# Nanobody mutations against a lichenan-specific phosphotransferase IIB component

The target is the lichenan-specific phosphotransferase enzyme IIB component from Lactobacillales.

Target sequence: MTKTIILACVGGLTTSMLVERINEVIHRDQLDYSFYSIGITGMNNLKNIDVLLLSPQLAYLEEKAKASLQVPVAVISDEDFELMRGEEVLRQAEVLMD

Starting nanobody, numbered sequentially along the chain: EVQLVESGGGVVQPGGSLRLSCAASGFTISEHFMYWYRQAAGIERELIASILRRGATDYVDSVKGRFTISRDNSENTMYLQMNSLRAEDTGLYYCATRADIRGERRYVWGQGTLVTVSS

Co-folded model of the target and the binder:
Amino acid sequence: MTKTIILACVGGLTTSMLVERINEVIHRDQLDYSFYSIGITGMNNLKNIDVLLLSPQLAYLEEKAKASLQVPVAVISDEDFELMRGEEVLRQAEVLMD
Amino acid sequence: EVQLVESGGGVVQPGGSLRLSCAASGFTISEHFMYWYRQAAGIERELIASILRRGATDYVDSVKGRFTISRDNSENTMYLQMNSLRAEDTGLYYCATRADIRGERRYVWGQGTLVTVSS
Repeated sequence: MTKTIILACVGGLTTSMLVERINEVIHRDQLDYSFYSIGITGMNNLKNIDVLLLSPQLAYLEEKAKASLQVPVAVISDEDFELMRGEEVLRQAEVLMD
Repeated sequence: EVQLVESGGGVVQPGGSLRLSCAASGFTISEHFMYWYRQAAGIERELIASILRRGATDYVDSVKGRFTISRDNSENTMYLQMNSLRAEDTGLYYCATRADIRGERRYVWGQGTLVTVSS
């Protein structure tokens, strides 16, 4: 089954570049993932997902998300986010789904 | 000891402007992601703006084009310039950062400064 990975974020250039890096890794390695990013309001309608990652700006929502969802939730580190470490972020999702 | 103190809140007319300040002590603000949040009565605290260590800024849609986050590293102070204020901007404004405290990644919050937009 294809695993669905969601990144919740605020938007902006850093977010867009990180998303692009993650998509490049998925394509390069031919990984069977469905990946997309959402804004804060999109978090209210999540269903049929396997893991939720939060950008650092949204860390204040981590506990609420964990309480309302039945899937793993984690916050991306400041370093992985700011340096656009798409491979590290994807690995974090993979560990959580395993 | 890490501490944040907000100031600059007040009562302002719709369409007006305010500049909030966040004085930081116990750490260097340019080495942290810094945030502004606000909380209106009966509503959960919400992120409104952030500034990253390398200076990149992000805003939620409701304040884009009206609010500007900035910092003065020599004064170890972050700012929020709020223009074209609306009644919906009324609330308690907090600055914040995240830090490792005894092995736990925790928020450090200021006590907040009140902004009231009313005629």

All structures and mutation effects described here are computed predictions, with no laboratory measurement behind them.

## Design 1: L52T and D58E

Together, the CDR2 mutations L52T and D58E are predicted to strengthen binding over the starting nanobody. L52 rests against target T14, F81 and E82, whereas the smaller threonine keeps only E82 and hydrogen-bonds to it. E58 retains the aspartate's hydrogen bond to target Q57, and its longer side chain also reaches target G11 and G12 and bonds to T15. Either mutation could account for the gain, and both enter the incumbent, the best design so far.

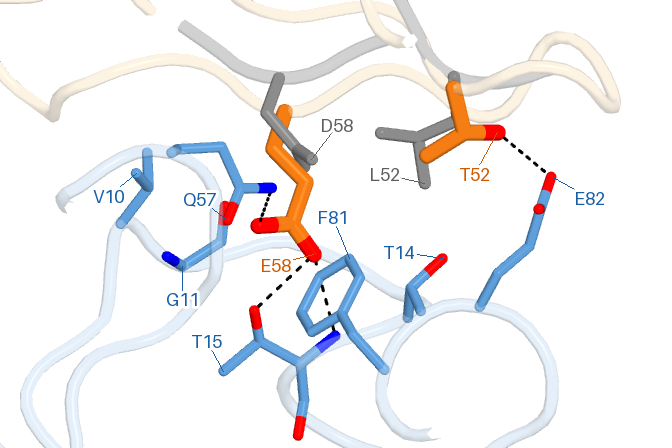
D58E and L52T near target G11, T15, Q57 and E82, with old side chains in gray, new ones in orange and target residues in blue. Each close-up shows one of several predicted models, with close polar atoms joined by dashes; some don't hold up in repeat predictions, and the text doesn't count them.

## Design 2: E58H and Y107F

E58H with Y107F scores below the incumbent. Histidine touches target G12 and F81 but lacks the glutamate's hydrogen bonds to target T15 and Q57. In CDR3, F107 still lies against target A59 and Y60, but without a hydroxyl it loses the bond to the Y60 backbone. The two effects cannot be separated, and neither mutation is kept.

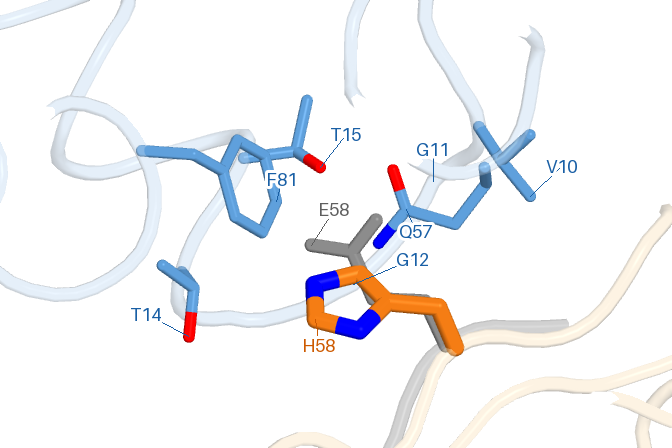
E58H beside target G12, T15, Q57 and F81.

## Design 3: T52A and Y59R

Predicted affinity decreases with T52A and Y59R. Alanine stays in contact with target E82 but cannot supply the threonine's hydrogen bond, and binder F33 loses contact with target P56. Binder position 59 only grazes target V10 and G11 as either tyrosine or arginine, although that does not rule out a share in the loss. The incumbent stands.

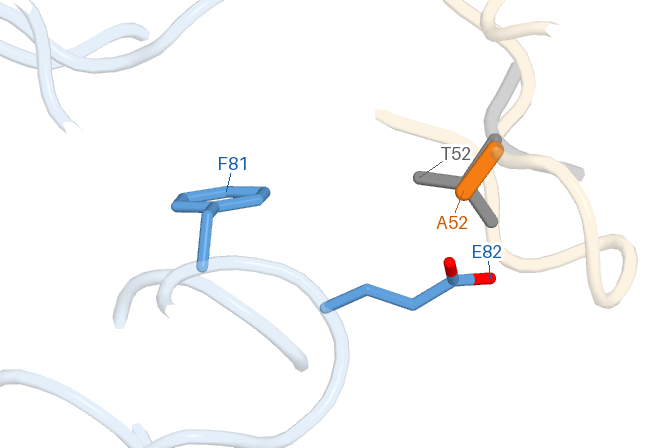
T52A next to target F81 and E82.

## Design 4: R54L and A99P

The pair R54L and A99P is predicted to be beneficial. Leucine preserves the packing of CDR2 position 54 against target E82, while hydrogen bonds to E82 from binder positions 52, 53 and 54 disappear. Binder S50 gains packing against target Q57. Position 99 in CDR3 makes no stable target contact before or after, so the contacts do not readily explain the gain, though proline might stiffen the loop. Both mutations are carried forward.

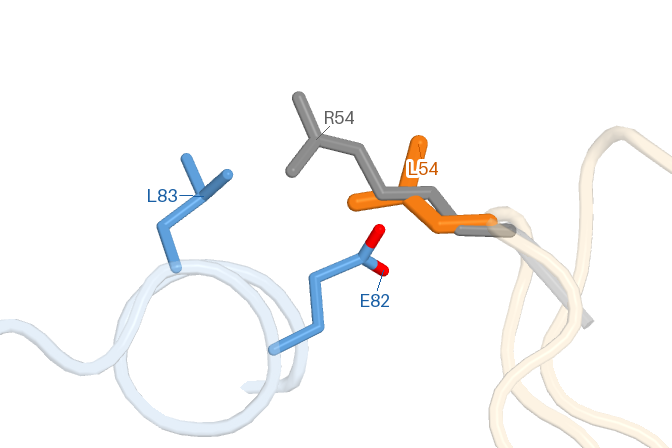
R54L alongside target E82 and L83.

## Design 5: E58A

E58A is predicted to be roughly neutral. The glutamate lies along target V10, G11 and G12 and hydrogen-bonds to target T15 and Q57, while alanine keeps only the V10 contact. Binder T52 and R53 regain hydrogen bonds to target E82, which may compensate. Alternatively, the glutamate's bonds may only just repay the cost of taking a charged group out of water. The incumbent retains E58.

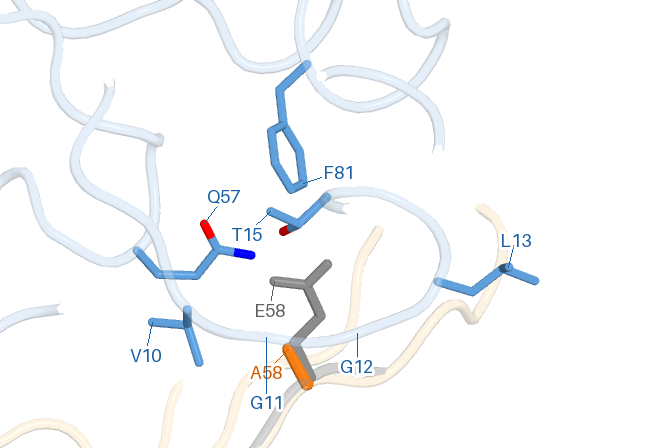
E58A with target V10, G11, G12, T15 and Q57.

## Design 6: R53W and Y107L

R53W combined with Y107L is predicted to weaken binding substantially. In CDR2, R53 forms salt bridges with target E79 and E82; tryptophan covers these residues and target D78 but offers no complementary charge. L107 scarcely reaches target Y60, giving up the tyrosine's packing and hydrogen bond. The contacts of binder R98 with target A59 and binder R105 with target D78 also vanish, suggesting a wider disturbance of CDR3. Both mutations are discarded.

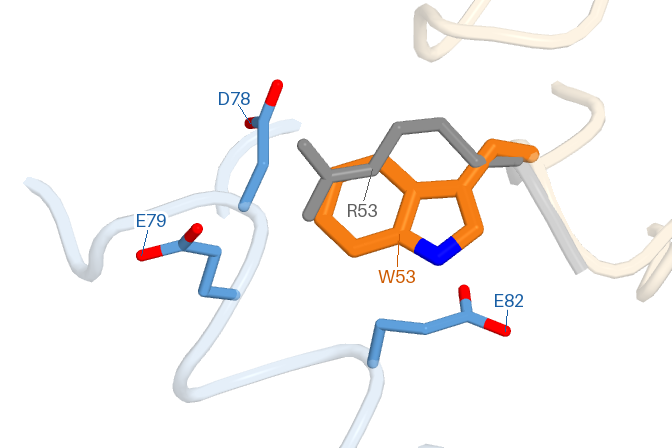
R53W facing target D78, E79 and E82.

## Design 7: H32N and E58Y

With H32N and E58Y, the design scores far below the incumbent and is dropped. Position 32 in CDR1 has no persistent target contact in either form. Y58 touches only target V10 and makes none of the glutamate's hydrogen bonds, and binder S50 loses its hold on target Q57. Because alanine also lacks those bonds and is tolerated, the ring's bulk is a more plausible cause, though H32N may contribute.

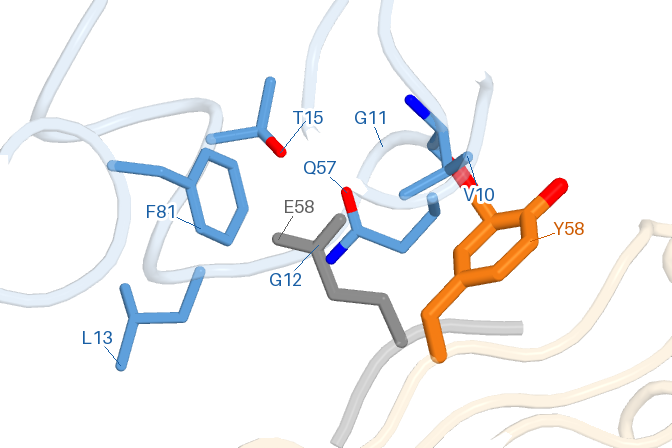
E58Y near target V10, G11, G12, T15 and Q57.

## Design 8: F33A

On its own, F33A is predicted to be deleterious. This CDR1 phenylalanine spans target P56, D78, F81 and E82, whereas alanine merely brushes D78. Binder L54 also loses its packing against target E82. The ring probably fills space that a methyl group leaves empty, and F33 stays in the incumbent.

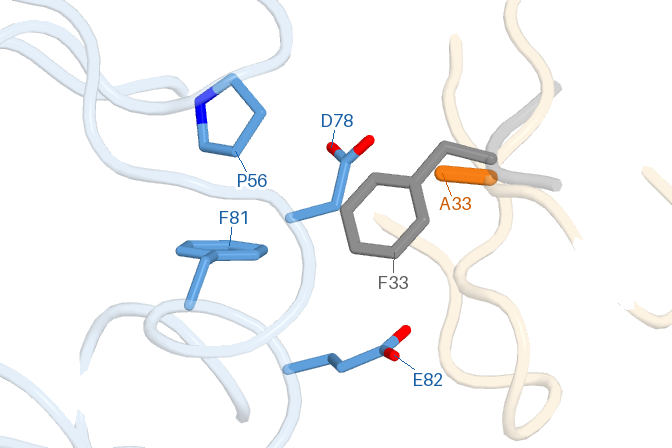
F33A among target P56, D78, F81 and E82.

## Design 9: E58Y and R98W

Predicted affinity decreases sharply with E58Y and R98W. Y58 contacts target V10 and G11 without the glutamate's hydrogen bonds, and binder S50 again parts from target Q57. In CDR3, W98 keeps the arginine's contact with target A59 and adds a bond to the target P56 backbone, while the hydrogen bond from binder Y107 shifts from target Y60 to A59. Either larger ring could be responsible, and neither is adopted.

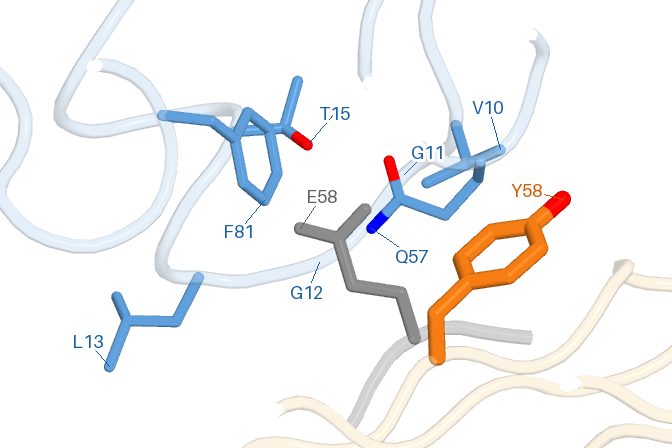
E58Y shown with target V10, G11, T15 and Q57.

## Design 10: L54R and R98W

The reversion L54R, paired with R98W, is predicted to be strongly deleterious. R54 recovers its backbone hydrogen bond to target E82, and W98 extends from target A59 to V75. Meanwhile, binder R105 trades its salt bridge with target D78 for one with target E62, and binder S50 loses packing against target Q57. Tryptophan may be rearranging CDR3, but its effect is not isolated from the reversion. The incumbent is unchanged.

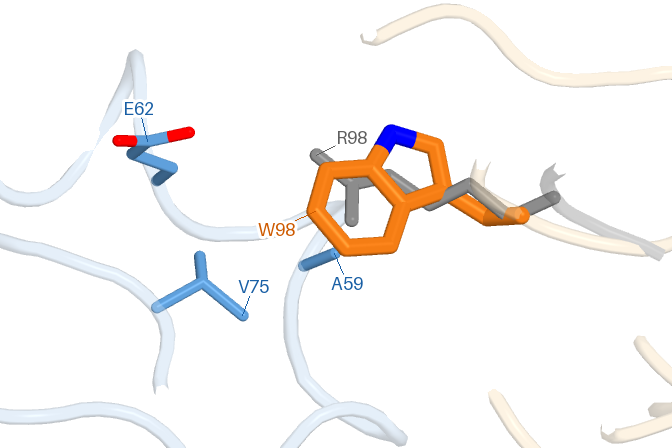
R98W near target A59, E62 and V75.

## Design 11: A56N and E58Y

A56N with E58Y scores far below the incumbent and is not retained. Position 56 in CDR2 makes only glancing contact with target T14 before and after. Y58 sits against target V10 and G11, lacking the bonds to target T15 and Q57, and binder S50 once more loses Q57. The same pattern with different partner mutations points to tyrosine as the likely liability, although it is never tested alone.

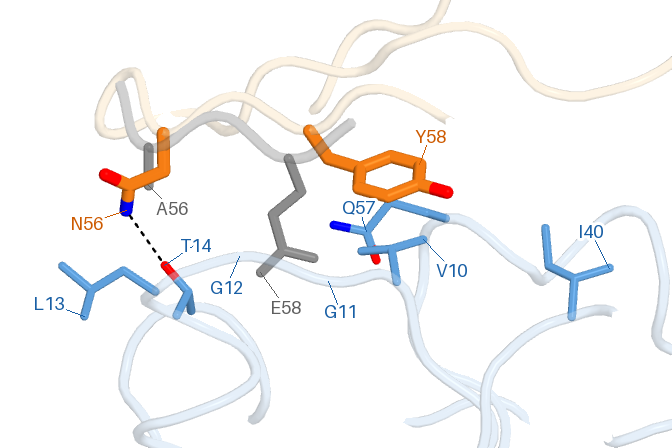
E58Y and A56N beside target V10, G11, T14 and Q57.

## Design 12: Y35N

Y35N is predicted to strengthen binding. The CDR1 tyrosine presses against target Q57, which the shorter asparagine hardly reaches. Binder F33 now contacts Q57, while binder S50 and E58 give up their hydrogen bonds to it, and binder T52 and R53 regain theirs to target E82. Removing the ring may let neighboring residues settle more favorably around target Q57. This design becomes the incumbent.

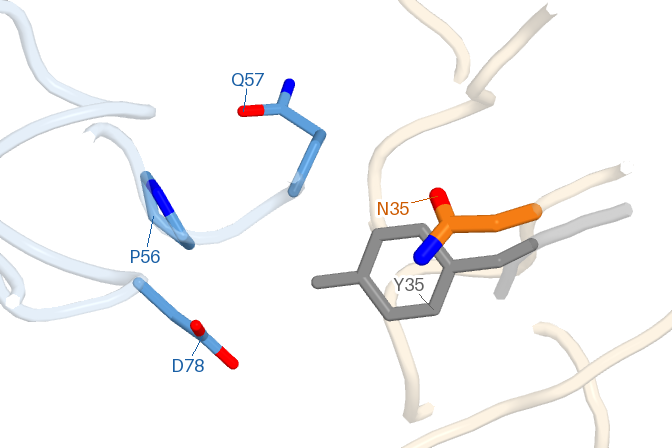
Y35N next to target P56, Q57 and D78.

## Design 13: S50M

S50M alone causes a large decrease in predicted affinity. In CDR2, methionine keeps the serine's contact with target Q57 and adds target F81. However, binder F33 loses Q57, and binder E58 loses its contact with target V10 and its bond to the target G11 backbone. Although binder Y37 and E58 gain hydrogen bonds to target Q57, the longer side chain appears to crowd its neighbors. Serine is kept.

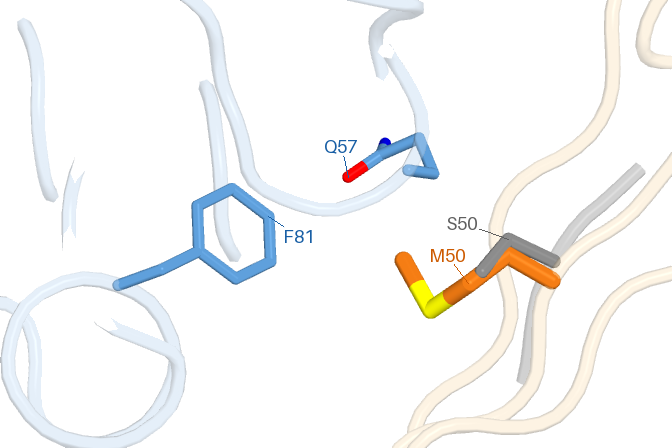
S50M with target Q57 and F81.

## Design 14: R53N and Y59H

R53N and Y59H together are predicted to weaken binding. The short, neutral asparagine forfeits the salt bridges to target E79 and E82 and the backbone bond to E82. In the incumbent, binder Y59 makes a backbone-to-backbone hydrogen bond with target G11; histidine leaves only faint contact there, and binder E58 loses bonds to the target G11 and T14 backbone. Either site could explain the decline, and the pair is set aside.

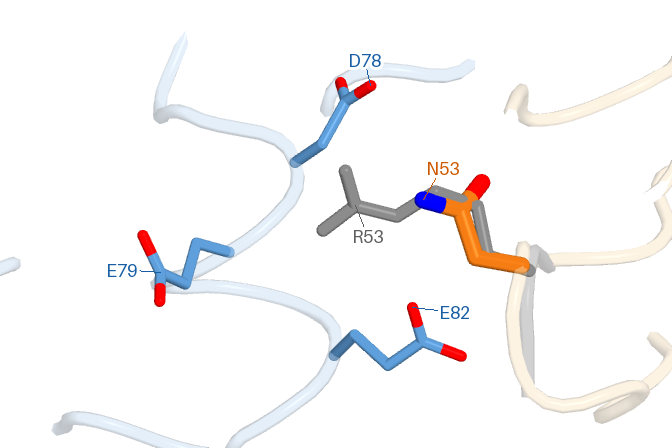
R53N opposite target D78, E79 and E82.

## Design 15: F33Y and L54Y

The design carrying F33Y and L54Y scores far below the incumbent. Y33 preserves the phenylalanine's contacts and adds hydrogen bonds to target E82 and the target D78 backbone. Y54 still touches E82, but binder positions 52 and 54 no longer bond to it, and binder E58 loses its bonds to target G11 and T14. The new hydroxyl at position 33 may compete with CDR2 for target E82, or the ring at position 54 may shift that loop. Neither mutation is kept.

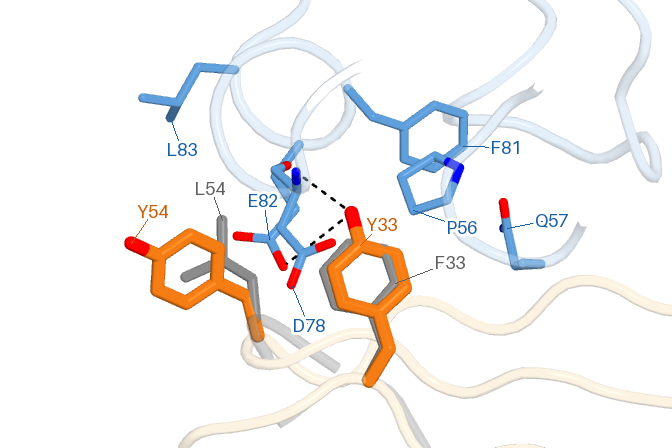
F33Y and L54Y around target P56, D78, F81, E82 and L83.

## Design 16: F33T and E58R

F33T with E58R is predicted to be highly deleterious, so the incumbent remains. The complex cannot be modelled reliably, leaving no new contacts to interpret. Threonine removes the ring that covers target P56 and F81, and arginine puts a long, positive side chain where glutamate accepts hydrogen bonds from the target backbone. Both are plausible costs, given F33A and the designs with bulky residues at binder position 58.

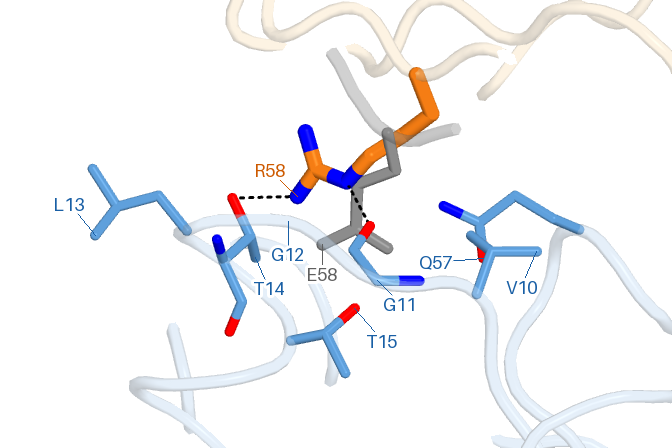
E58R with target V10, G11, G12, T14 and T15.

## Design 17: L54S and R98M

Predicted affinity decreases markedly with L54S and R98M. Serine keeps the backbone bond to target E82 and replaces the leucine's packing with a side-chain hydrogen bond. Binder T52 loses packing against E82, and binder R53 loses its backbone bond to it. M98 contacts target A59 as arginine does, so the contacts explain little of so large a drop; losing a positive charge near an acidic surface may matter. The pair is discarded.

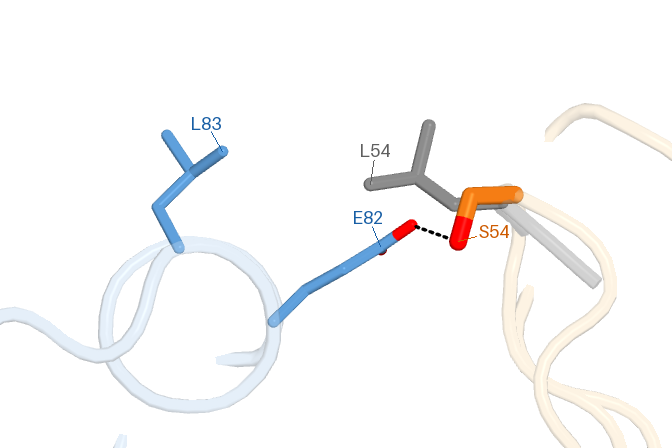
L54S beside target E82 and L83.

## Design 18: S50L and R105H

S50L and R105H are together predicted to weaken binding greatly, and are not kept. No dependable binding geometry emerges. In the incumbent, S50 lies against target Q57, and R105 in CDR3 forms a salt bridge with target D78. Leucine may crowd position 50 as methionine appears to, and the shorter, mostly uncharged histidine is unlikely to sustain the salt bridge.

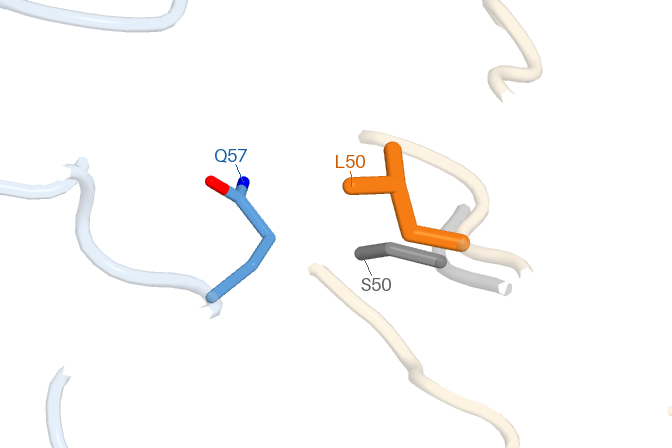
S50L next to target Q57.

## Final design: Y35N, L52T, R54L, D58E and A99P

The best design overall is design 12. It scores far above the starting nanobody, and its interface is predicted with confidence.

Final sequence: EVQLVESGGGVVQPGGSLRLSCAASGFTISEHFMNWYRQAAGIERELIASITRLGATEYVDSVKGRFTISRDNSENTMYLQMNSLRAEDTGLYYCATRPDIRGERRYVWGQGTLVTVSS

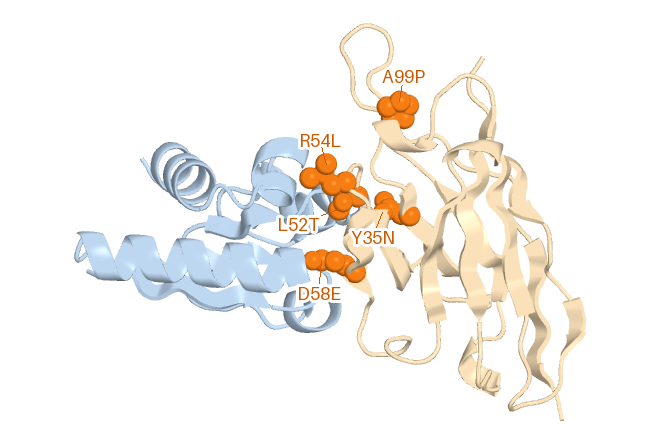
The final complex, with the target in pale blue, the binder in pale orange and side chains that differ from the start as orange spheres.

## What the predictions favor against this target

At the center of the interface, the predictions favor phenylalanine at binder position 33, covering target P56, Q57, D78, F81 and E82. Beside target Q57 they favor compact binder residues: asparagine over tyrosine at 35, and serine over methionine at 50. These preferences rest on single mutations and are the best supported.

The acidic target patch appears to suit positive side chains, with binder R53 pairing with target E79 and E82, and binder R105 with target D78. Binder T52 and L54 add packing and hydrogen bonds at E82. Around target A59 and Y60, the favored design keeps binder R98 and the ring and hydroxyl of Y107. Evidence for these residues, and for the noncontacting binder P99, comes only from paired mutations. Framework Y37 and L47 contact target Y60, and framework E44 pairs with target K64, but these positions are untested.

Binder position 58 faces the target loop from V10 to T15. Glutamate hydrogen-bonds to this loop, yet alanine scores about the same where tested, so fit seems to matter more than those bonds.

The predictions argue against aromatic residues or arginine at binder position 58, larger side chains at 50 and loss of the ring at 33. Designs that replace binder R53, R98, R105 or Y107, or carry F33Y with L54Y, also score lower, even when they gain new contacts.